# Fitting a nanobody to a strand and its neighboring helices

An exposed β-strand poses a particular chemical problem: its backbone offers hydrogen bonds that demand precise alignment, while the greasy side chains around it need covering. This site on a DUF5659 domain-containing protein combines such a strand with nearby helices and loops, mixing hydrophobic and polar groups.

Target sequence: MNNKESKVIVTDKTQLIYLTSKGIKPNDVNRVGNQVQVTYNYDEYFKKANLDFMTDSQFKDYRMAEKTVEQLLRTTI

Starting nanobody (VHH): EVQLVESGGGLVEAGGSLRLSCVASGLDFSYFSMAWFRQVPGQEREFVSHIDKKTSTTYYADSVKGRFTISRDNAKNAMYLQMNELKPDDTAVYYCAAGNYYYVDVDDQNIIDFWGQGTQVTVSS

The two are predicted to dock like this:
């Protein structure tokens, strides 16, 4: 079973905060240009926390509101 | 509930073209990296193409470079694969795939959270 050798990179602050709140520890943190890239092992713990992040109805509402506010901030003079 | 639905497959003569679509519900494509994989019965799924979330950087398997083009329309929650100069070796079931992160290895199917049901592409000689 080689699932712990698979890796993903997360850069979205909201996603990073959620994963951290669930106790998911990063494998590595690197700066690439102006962006910080956080590498996680794609294991059963990451998979569950990340699926919850994507499907949690309360957090889903938060992400929709975040997108709306970002658009508001970009388009307001 | 997340659903990915492929369409646009069919039978086409060699040298012809097809355009595949993948439409999502229950997720917002702007947060997802998307990919196409294909499978011939009895074989493992094979990487075809990948488009990164946000940056929309594209990647292709060597066997399809120059012939296939991946794209996305986040407003329509859709991803596309334009397949030109089709060959009999392109015959397979094509699957769309999604995950809300960047891939270290774009061809790693073990990190895919969501798969579509597949659409058949058959290229006759």
């Amino acid at each position: 079973m080689n699932n712990k050798e698979s890796k993903v990179i997360v850069t979205d602050k909201t996603q990073l905060i959620y994963l951290t709140s669930k106790g998911i520890k990063p494998n590595d943190v690197n700066r690439v240009g102006n962006q910080v890239q956080v590498t996680y092992n794609y294991d059963e713990y990451f998979k569950k926390a990340n699926l919850d992040f994507m499907t949690d109805s309360q957090f889903k509402d938060y992400r929709m509101a975040e997108k709306t506010v970002e658009q508001l901030l970009r388009t307001t003079i | 509930e997340v659903q990915l639905v492929e369409s646009g497959g069919g039978l086409v003569e060699a040298g012809g073209s097809l355009r595949l679509s993948c439409v999502a519900s229950g997720l917002d494509f702007s947060y997802f990296s998307m990919a196409w994989f294909r499978q011939v019965p009895g074989q493992e799924r094979e990487f075809v193409s990948h488009i990164d979330k946000k940056t929309s950087t594209t990647y292709y398997a060597d066997s399809v470079k120059g012939r296939f083009t991946i794209s996305r329309d986040n407003a329509k929650n859709a991803m596309y694969l334009q397949m030109n100069e089709l060959k009999p070796d392109d015959t397979a079931v094509y699957y769309c795939a999604a995950g809300n992160y960047y891939y270290v290895d774009v061809d790693d199917q073990n990190i895919i959270d969501f798969w579509g049901q597949g659409t058949q592409v058959t290229v006759s000689s």

All structures and binding changes here come from a computer model, with nothing measured. Residues are numbered sequentially along each chain, without an antibody numbering scheme.

The nanobody's CDR3 loop lies along the target's Lys7, Val8 and Ile9 and reaches its helical residues Gln15, Phe46, Asn50, Leu51 and Met54. Each round makes a substitution in the current lead, the best binder design so far.

## Round 1: p.Ile111Leu

Q: Can leucine stand in for its isomer in CDR3?

A: The substitution brings a large predicted loss. Ile111 rests against the target's Val8 and Tyr42, whereas the leucine variant cannot be placed reliably. Both side chains are equally greasy, so the position of the branch probably matters.

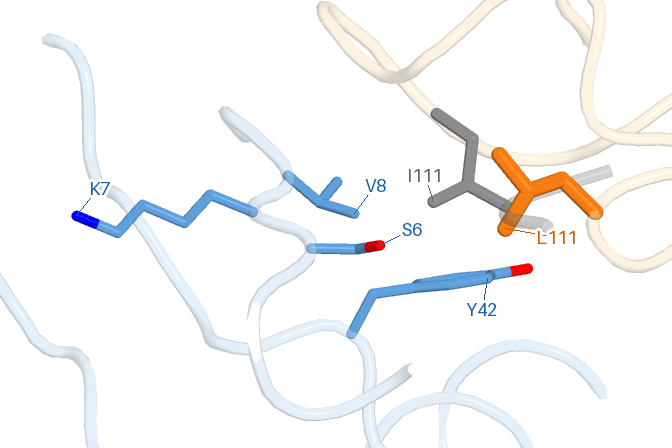
The p.Ile111Leu substitution near target Ser6, Lys7, Val8 and Tyr42, with the old side chain gray, the new one orange and target residues blue. These views use one predicted model apiece and draw its polar contacts as dashes; the description keeps to bonds found in a majority of the models.

## Round 2: p.Val104Gln

Q: What does a longer, polar side chain do at this CDR3 position?

A: It is expected to hurt. Val104 lies against the target's Lys7, Val8 and Ile9, and with glutamine the binding geometry becomes uncertain. Compact, strand-favoring valine plausibly suits this surface better than a flexible amide.

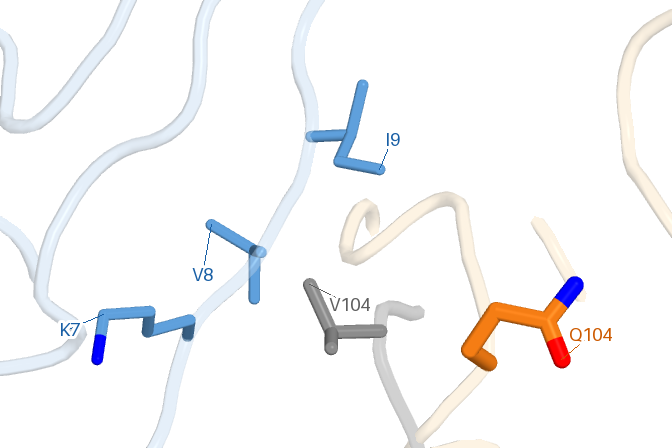
The p.Val104Gln variant laid onto the earlier design's pose, beside target Lys7, Val8 and Ile9.

## Round 3: p.Asp107Ser

Q: What follows from removing a negative charge in CDR3?

A: The variant ranks better and becomes the current lead. Neither aspartate nor serine holds a consistent contact with the target, and the binder's Tyr102 stops packing against target Ile9. The contacts do not explain the gain.

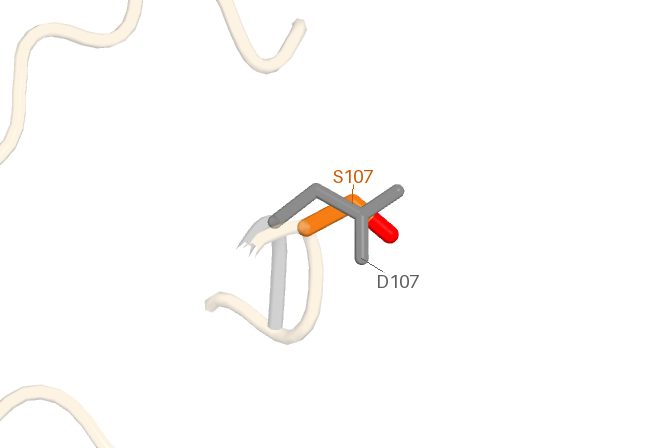
The p.Asp107Ser substitution, with no target residue close enough to draw.

## Round 4: p.Tyr102Ile

Q: How does a branched aliphatic residue compare with this CDR3 aromatic?

A: It is expected to make a weaker binder. The backbone-to-backbone hydrogen bond with target Ile9 survives, but side-chain packing shifts from target Thr11 to Ile9. The ring's contact with Thr11 may be the more valuable one.

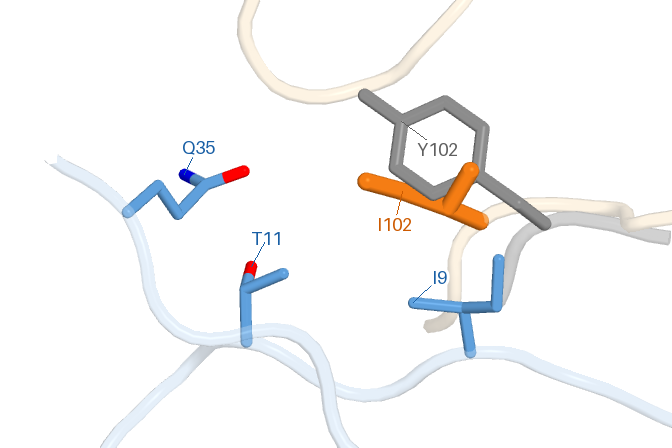
The p.Tyr102Ile substitution with target Ile9, Thr11 and Gln35.

## Round 5: p.Asn110Glu

Q: How does an acid fare in place of this CDR3 amide?

A: It ranks far worse. Asn110 only grazes the target's Met1, Asn3, Ser6 and Tyr42, yet the glutamate variant has no dependable modelled placement. Such light contacts offer little explanation.

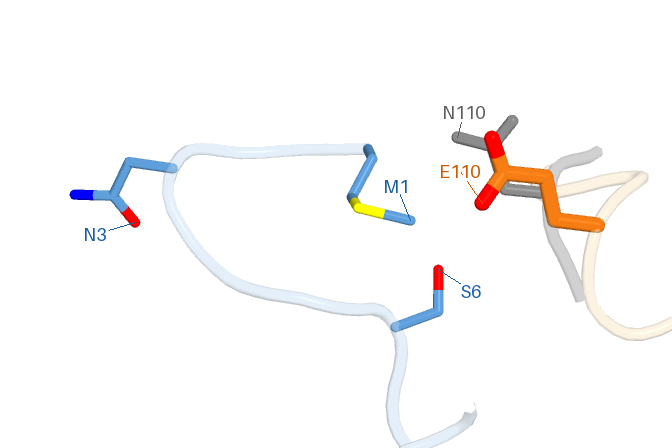
The p.Asn110Glu substitution near target Met1, Asn3 and Ser6.

## Round 6: p.Tyr102Arg

Q: What about a long, positive side chain at position 102?

A: Arginine is predicted to destabilize the complex. Like isoleucine, it keeps the backbone bond to target Ile9 and packs there instead of on Thr11. Two very different replacements making the same trade suggest that tyrosine's ring fits this spot better.

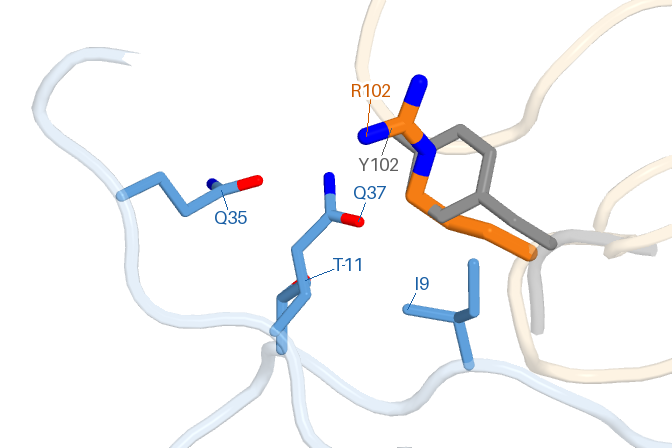
The p.Tyr102Arg substitution with target Ile9, Thr11, Gln35 and Gln37.

## Round 7: p.Asn100Thr

Q: Can one small polar residue replace another early in CDR3?

A: Threonine produces a steep predicted loss. Asn100 makes a backbone hydrogen bond to target Gln15, hydrogen-bonds to Asn50 and leans on Met54. The variant finds no convincing pose, perhaps because a short, branched alcohol cannot reproduce the amide's geometry.

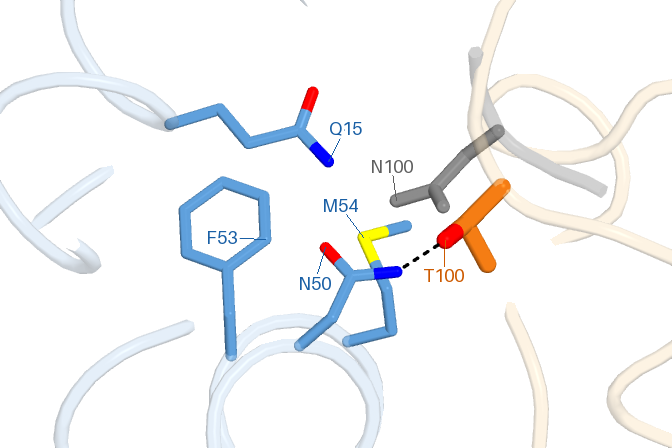
The p.Asn100Thr substitution with target Gln15, Asn50, Phe53 and Met54.

## Round 8: p.Phe32Trp

Q: What does a bigger ring do in CDR1?

A: Tryptophan ranks worse. Both rings sit against target Met54, and the binder's Tyr102 even regains its packing on target Ile9. No lost contact accounts for the result, though the extra bulk may fit less comfortably.

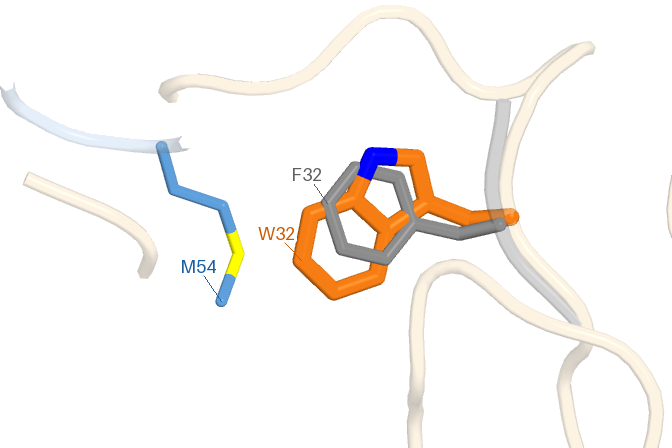
The p.Phe32Trp substitution beside target Met54.

## Round 9: p.Asn100His

Q: How does an imidazole serve at position 100?

A: It is expected to hurt badly. Asparagine's links to target Gln15, Asn50 and Met54 give way to an unresolved binding mode. Histidine can also donate and accept hydrogen bonds, but its ring probably presents them in the wrong places.

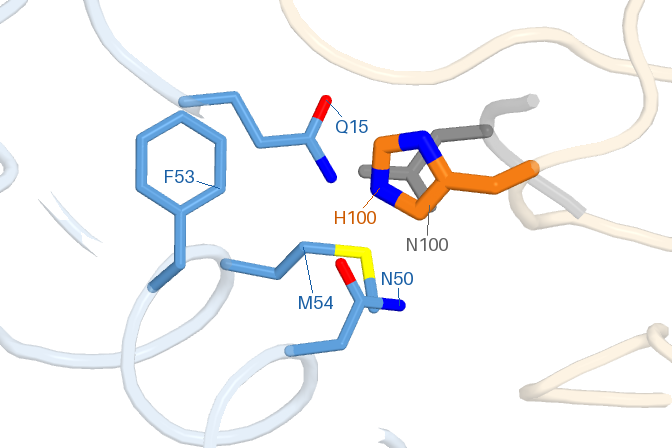
The p.Asn100His substitution with target Gln15, Asn50, Phe53 and Met54.

## Round 10: p.Tyr31Lys

Q: What happens when a CDR1 aromatic becomes a cation?

A: The result is a predicted gain, and it joins p.Asp107Ser in the current lead. Tyr31 brushes target Lys67, while lysine has no lasting partner, and the binder's Asp113 loses its packing on target Met54. These changes leave the benefit unexplained.

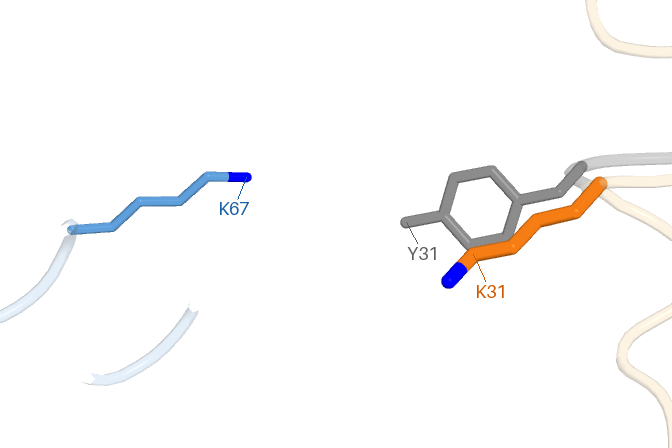
The p.Tyr31Lys substitution near target Lys67.

## Round 11: p.Tyr103Pro

Q: How does CDR3 respond to a proline?

A: Proline is predicted to stabilize the complex and is carried forward. Tyr103 has no persistent target contact, and Pro103 only skims target Lys7. Next door, however, the binder's Val104 gains a backbone-to-backbone hydrogen bond with Lys7, while its Asp113 stops packing on target Leu51. Proline restricts backbone rotation, which may hold the loop in register with the target strand.

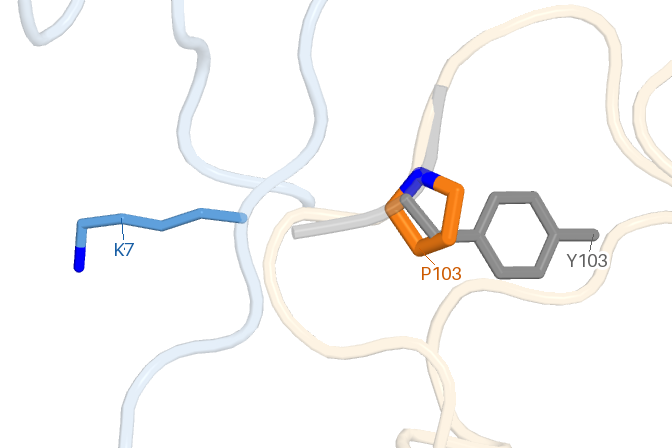
The p.Tyr103Pro substitution beside target Lys7.

## Round 12: p.Ile111Leu

Q: How does leucine at 111 fare in the updated lead?

A: It ranks worse. Ile111 now packs against target Ser6, Val8 and Tyr42, and leucine keeps Ser6 and Tyr42 but loses Val8. The binder's Asp108 also drops its hydrogen bond to Ser6. The penalty is smaller than in round 1, but again points to side-chain shape.

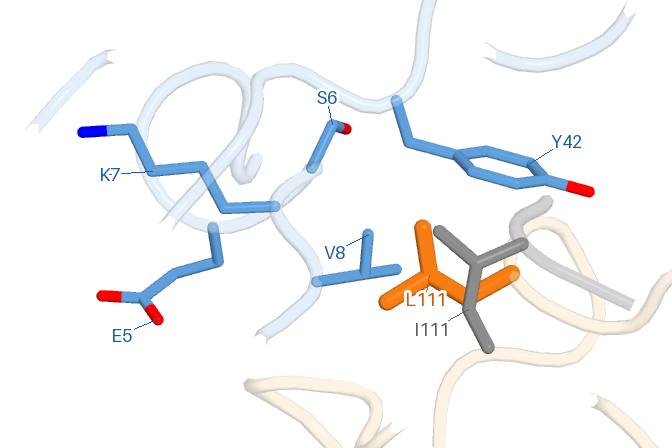
The p.Ile111Leu substitution with target Glu5, Ser6, Lys7, Val8 and Tyr42.

## Round 13: p.Asp113Leu

Q: What if a hydrophobe replaces this acid late in CDR3?

A: The variant is expected to be a much weaker binder. Asp113 hydrogen-bonds to target Tyr42, which leucine's side chain cannot do, and the model no longer settles on a pose. That polar link seems to matter even with hydrophobic target residues nearby.

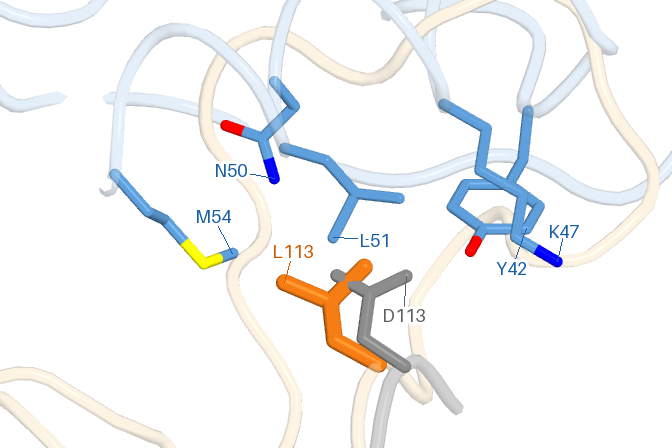
The p.Asp113Leu variant laid onto the earlier design's pose, with target Tyr42, Lys47, Asn50, Leu51 and Met54.

## Round 14: p.Asn110Glu

Q: What does glutamate at 110 do in the present background?

A: It ranks about the same, and the current lead stays. Either residue makes only glancing contact with target Ser6 and Tyr42. The large loss in round 5 therefore seems to depend on the surrounding design.

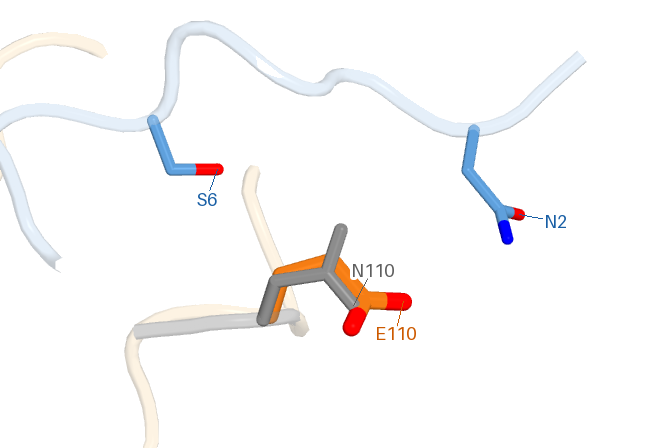
The p.Asn110Glu substitution near target Asn2 and Ser6.

## Round 15: p.Asn100Gln

Q: What does lengthening the amide by a methylene do?

A: It is predicted to destabilize the complex severely. Asn100 engages target Gln15, Asn50 and Met54, but the glutamine variant yields no trustworthy arrangement. Together with threonine and histidine, this suggests that the position needs both asparagine's reach and its shape.

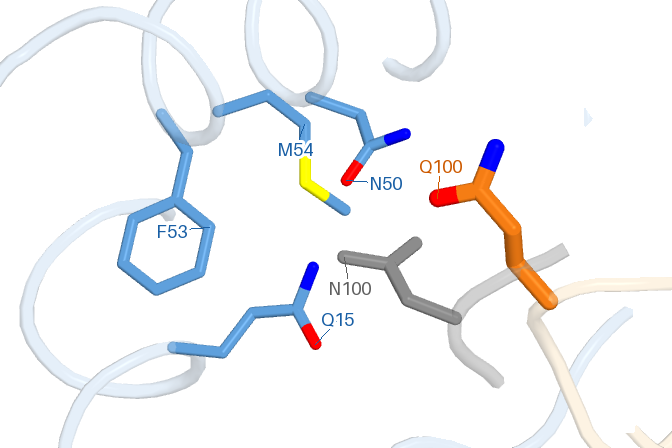
The p.Asn100Gln substitution with target Gln15, Asn50, Phe53 and Met54.

## Round 16: p.Tyr101Gln

Q: Can an amide take over from this CDR3 ring?

A: Glutamine ranks far worse. Tyr101 nestles against the target's Val8, Tyr42 and Phe46, and without it the pose is uncertain. A slim polar side chain probably cannot cover this hydrophobic, aromatic patch.

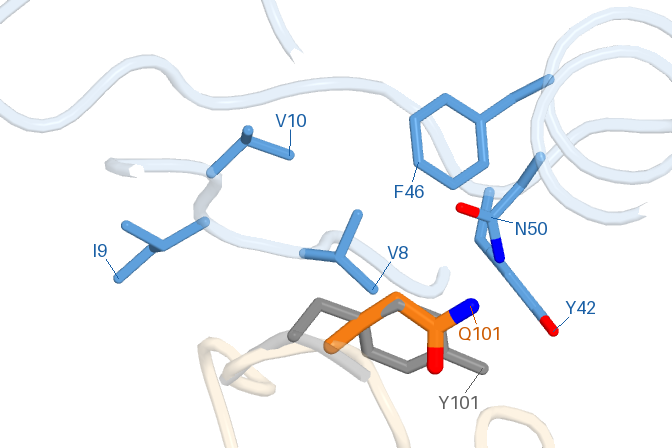
The p.Tyr101Gln substitution with target Val8, Ile9, Val10, Tyr42, Phe46 and Asn50.

## Round 17: p.Asp108Met

Q: What comes of trading this CDR3 carboxylate for a thioether?

A: The trade brings a large predicted loss. Asp108 hydrogen-bonds to target Ser6, and the methionine variant cannot be positioned with confidence. Methionine is a poor partner for a hydroxyl, so losing that bond is a plausible cause.

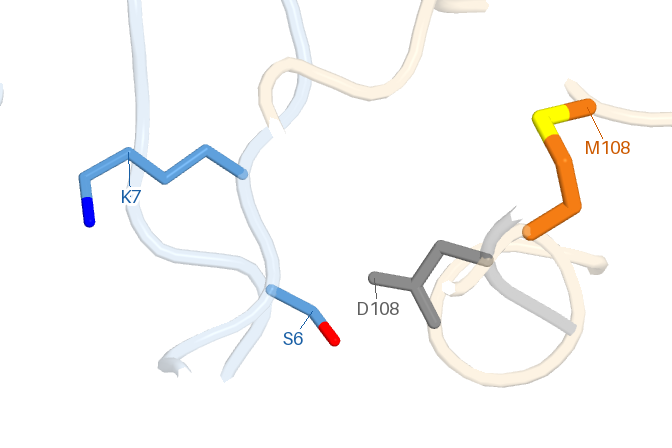
The p.Asp108Met variant laid onto the earlier design's pose, beside target Ser6 and Lys7.

## What this target wants

The best design carries p.Tyr31Lys/p.Tyr103Pro/p.Asp107Ser. It ranks far better than the start, with a moderately confident predicted interface.

Final nanobody: EVQLVESGGGLVEAGGSLRLSCVASGLDFSKFSMAWFRQVPGQEREFVSHIDKKTSTTYYADSVKGRFTISRDNAKNAMYLQMNELKPDDTAVYYCAAGNYYPVDVSDQNIIDFWGQGTQVTVSS

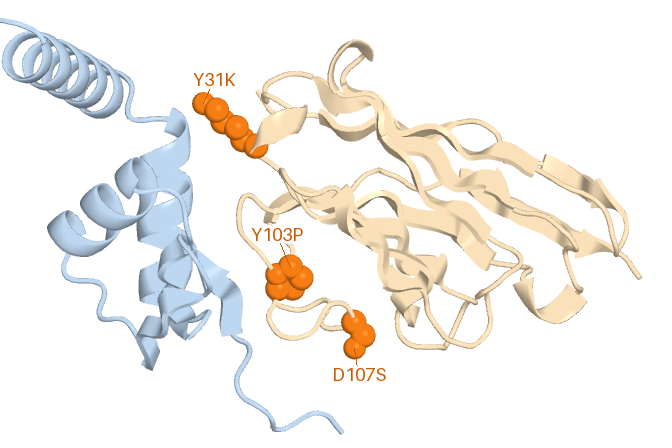
The whole final complex, with the target pale blue, the binder pale orange and side chains that differ from the start as orange spheres.

The predictions favor a CDR3 that pairs with the target strand, through backbone bonds from binder Tyr102 to target Ile9 and from binder Val104 to target Lys7, with proline between them. They favor aromatic rings at binder positions 101 and 102, and β-branched hydrophobes at 104 and 111 against target Val8. The binder's Phe32 and Phe114 cover target Met54, though only position 32 is tested.

Among polar contacts, they favor the binder's Asn100 for target Gln15 and Asn50, its Asp108 for Ser6, and its Asp113 for Tyr42. The predicted gains all come from positions with little or no target contact. What the predictions discourage is making those aspartates hydrophobic, making Tyr101 or Val104 an amide, enlarging Phe32, or assuming that close relatives can replace Asn100 or Ile111.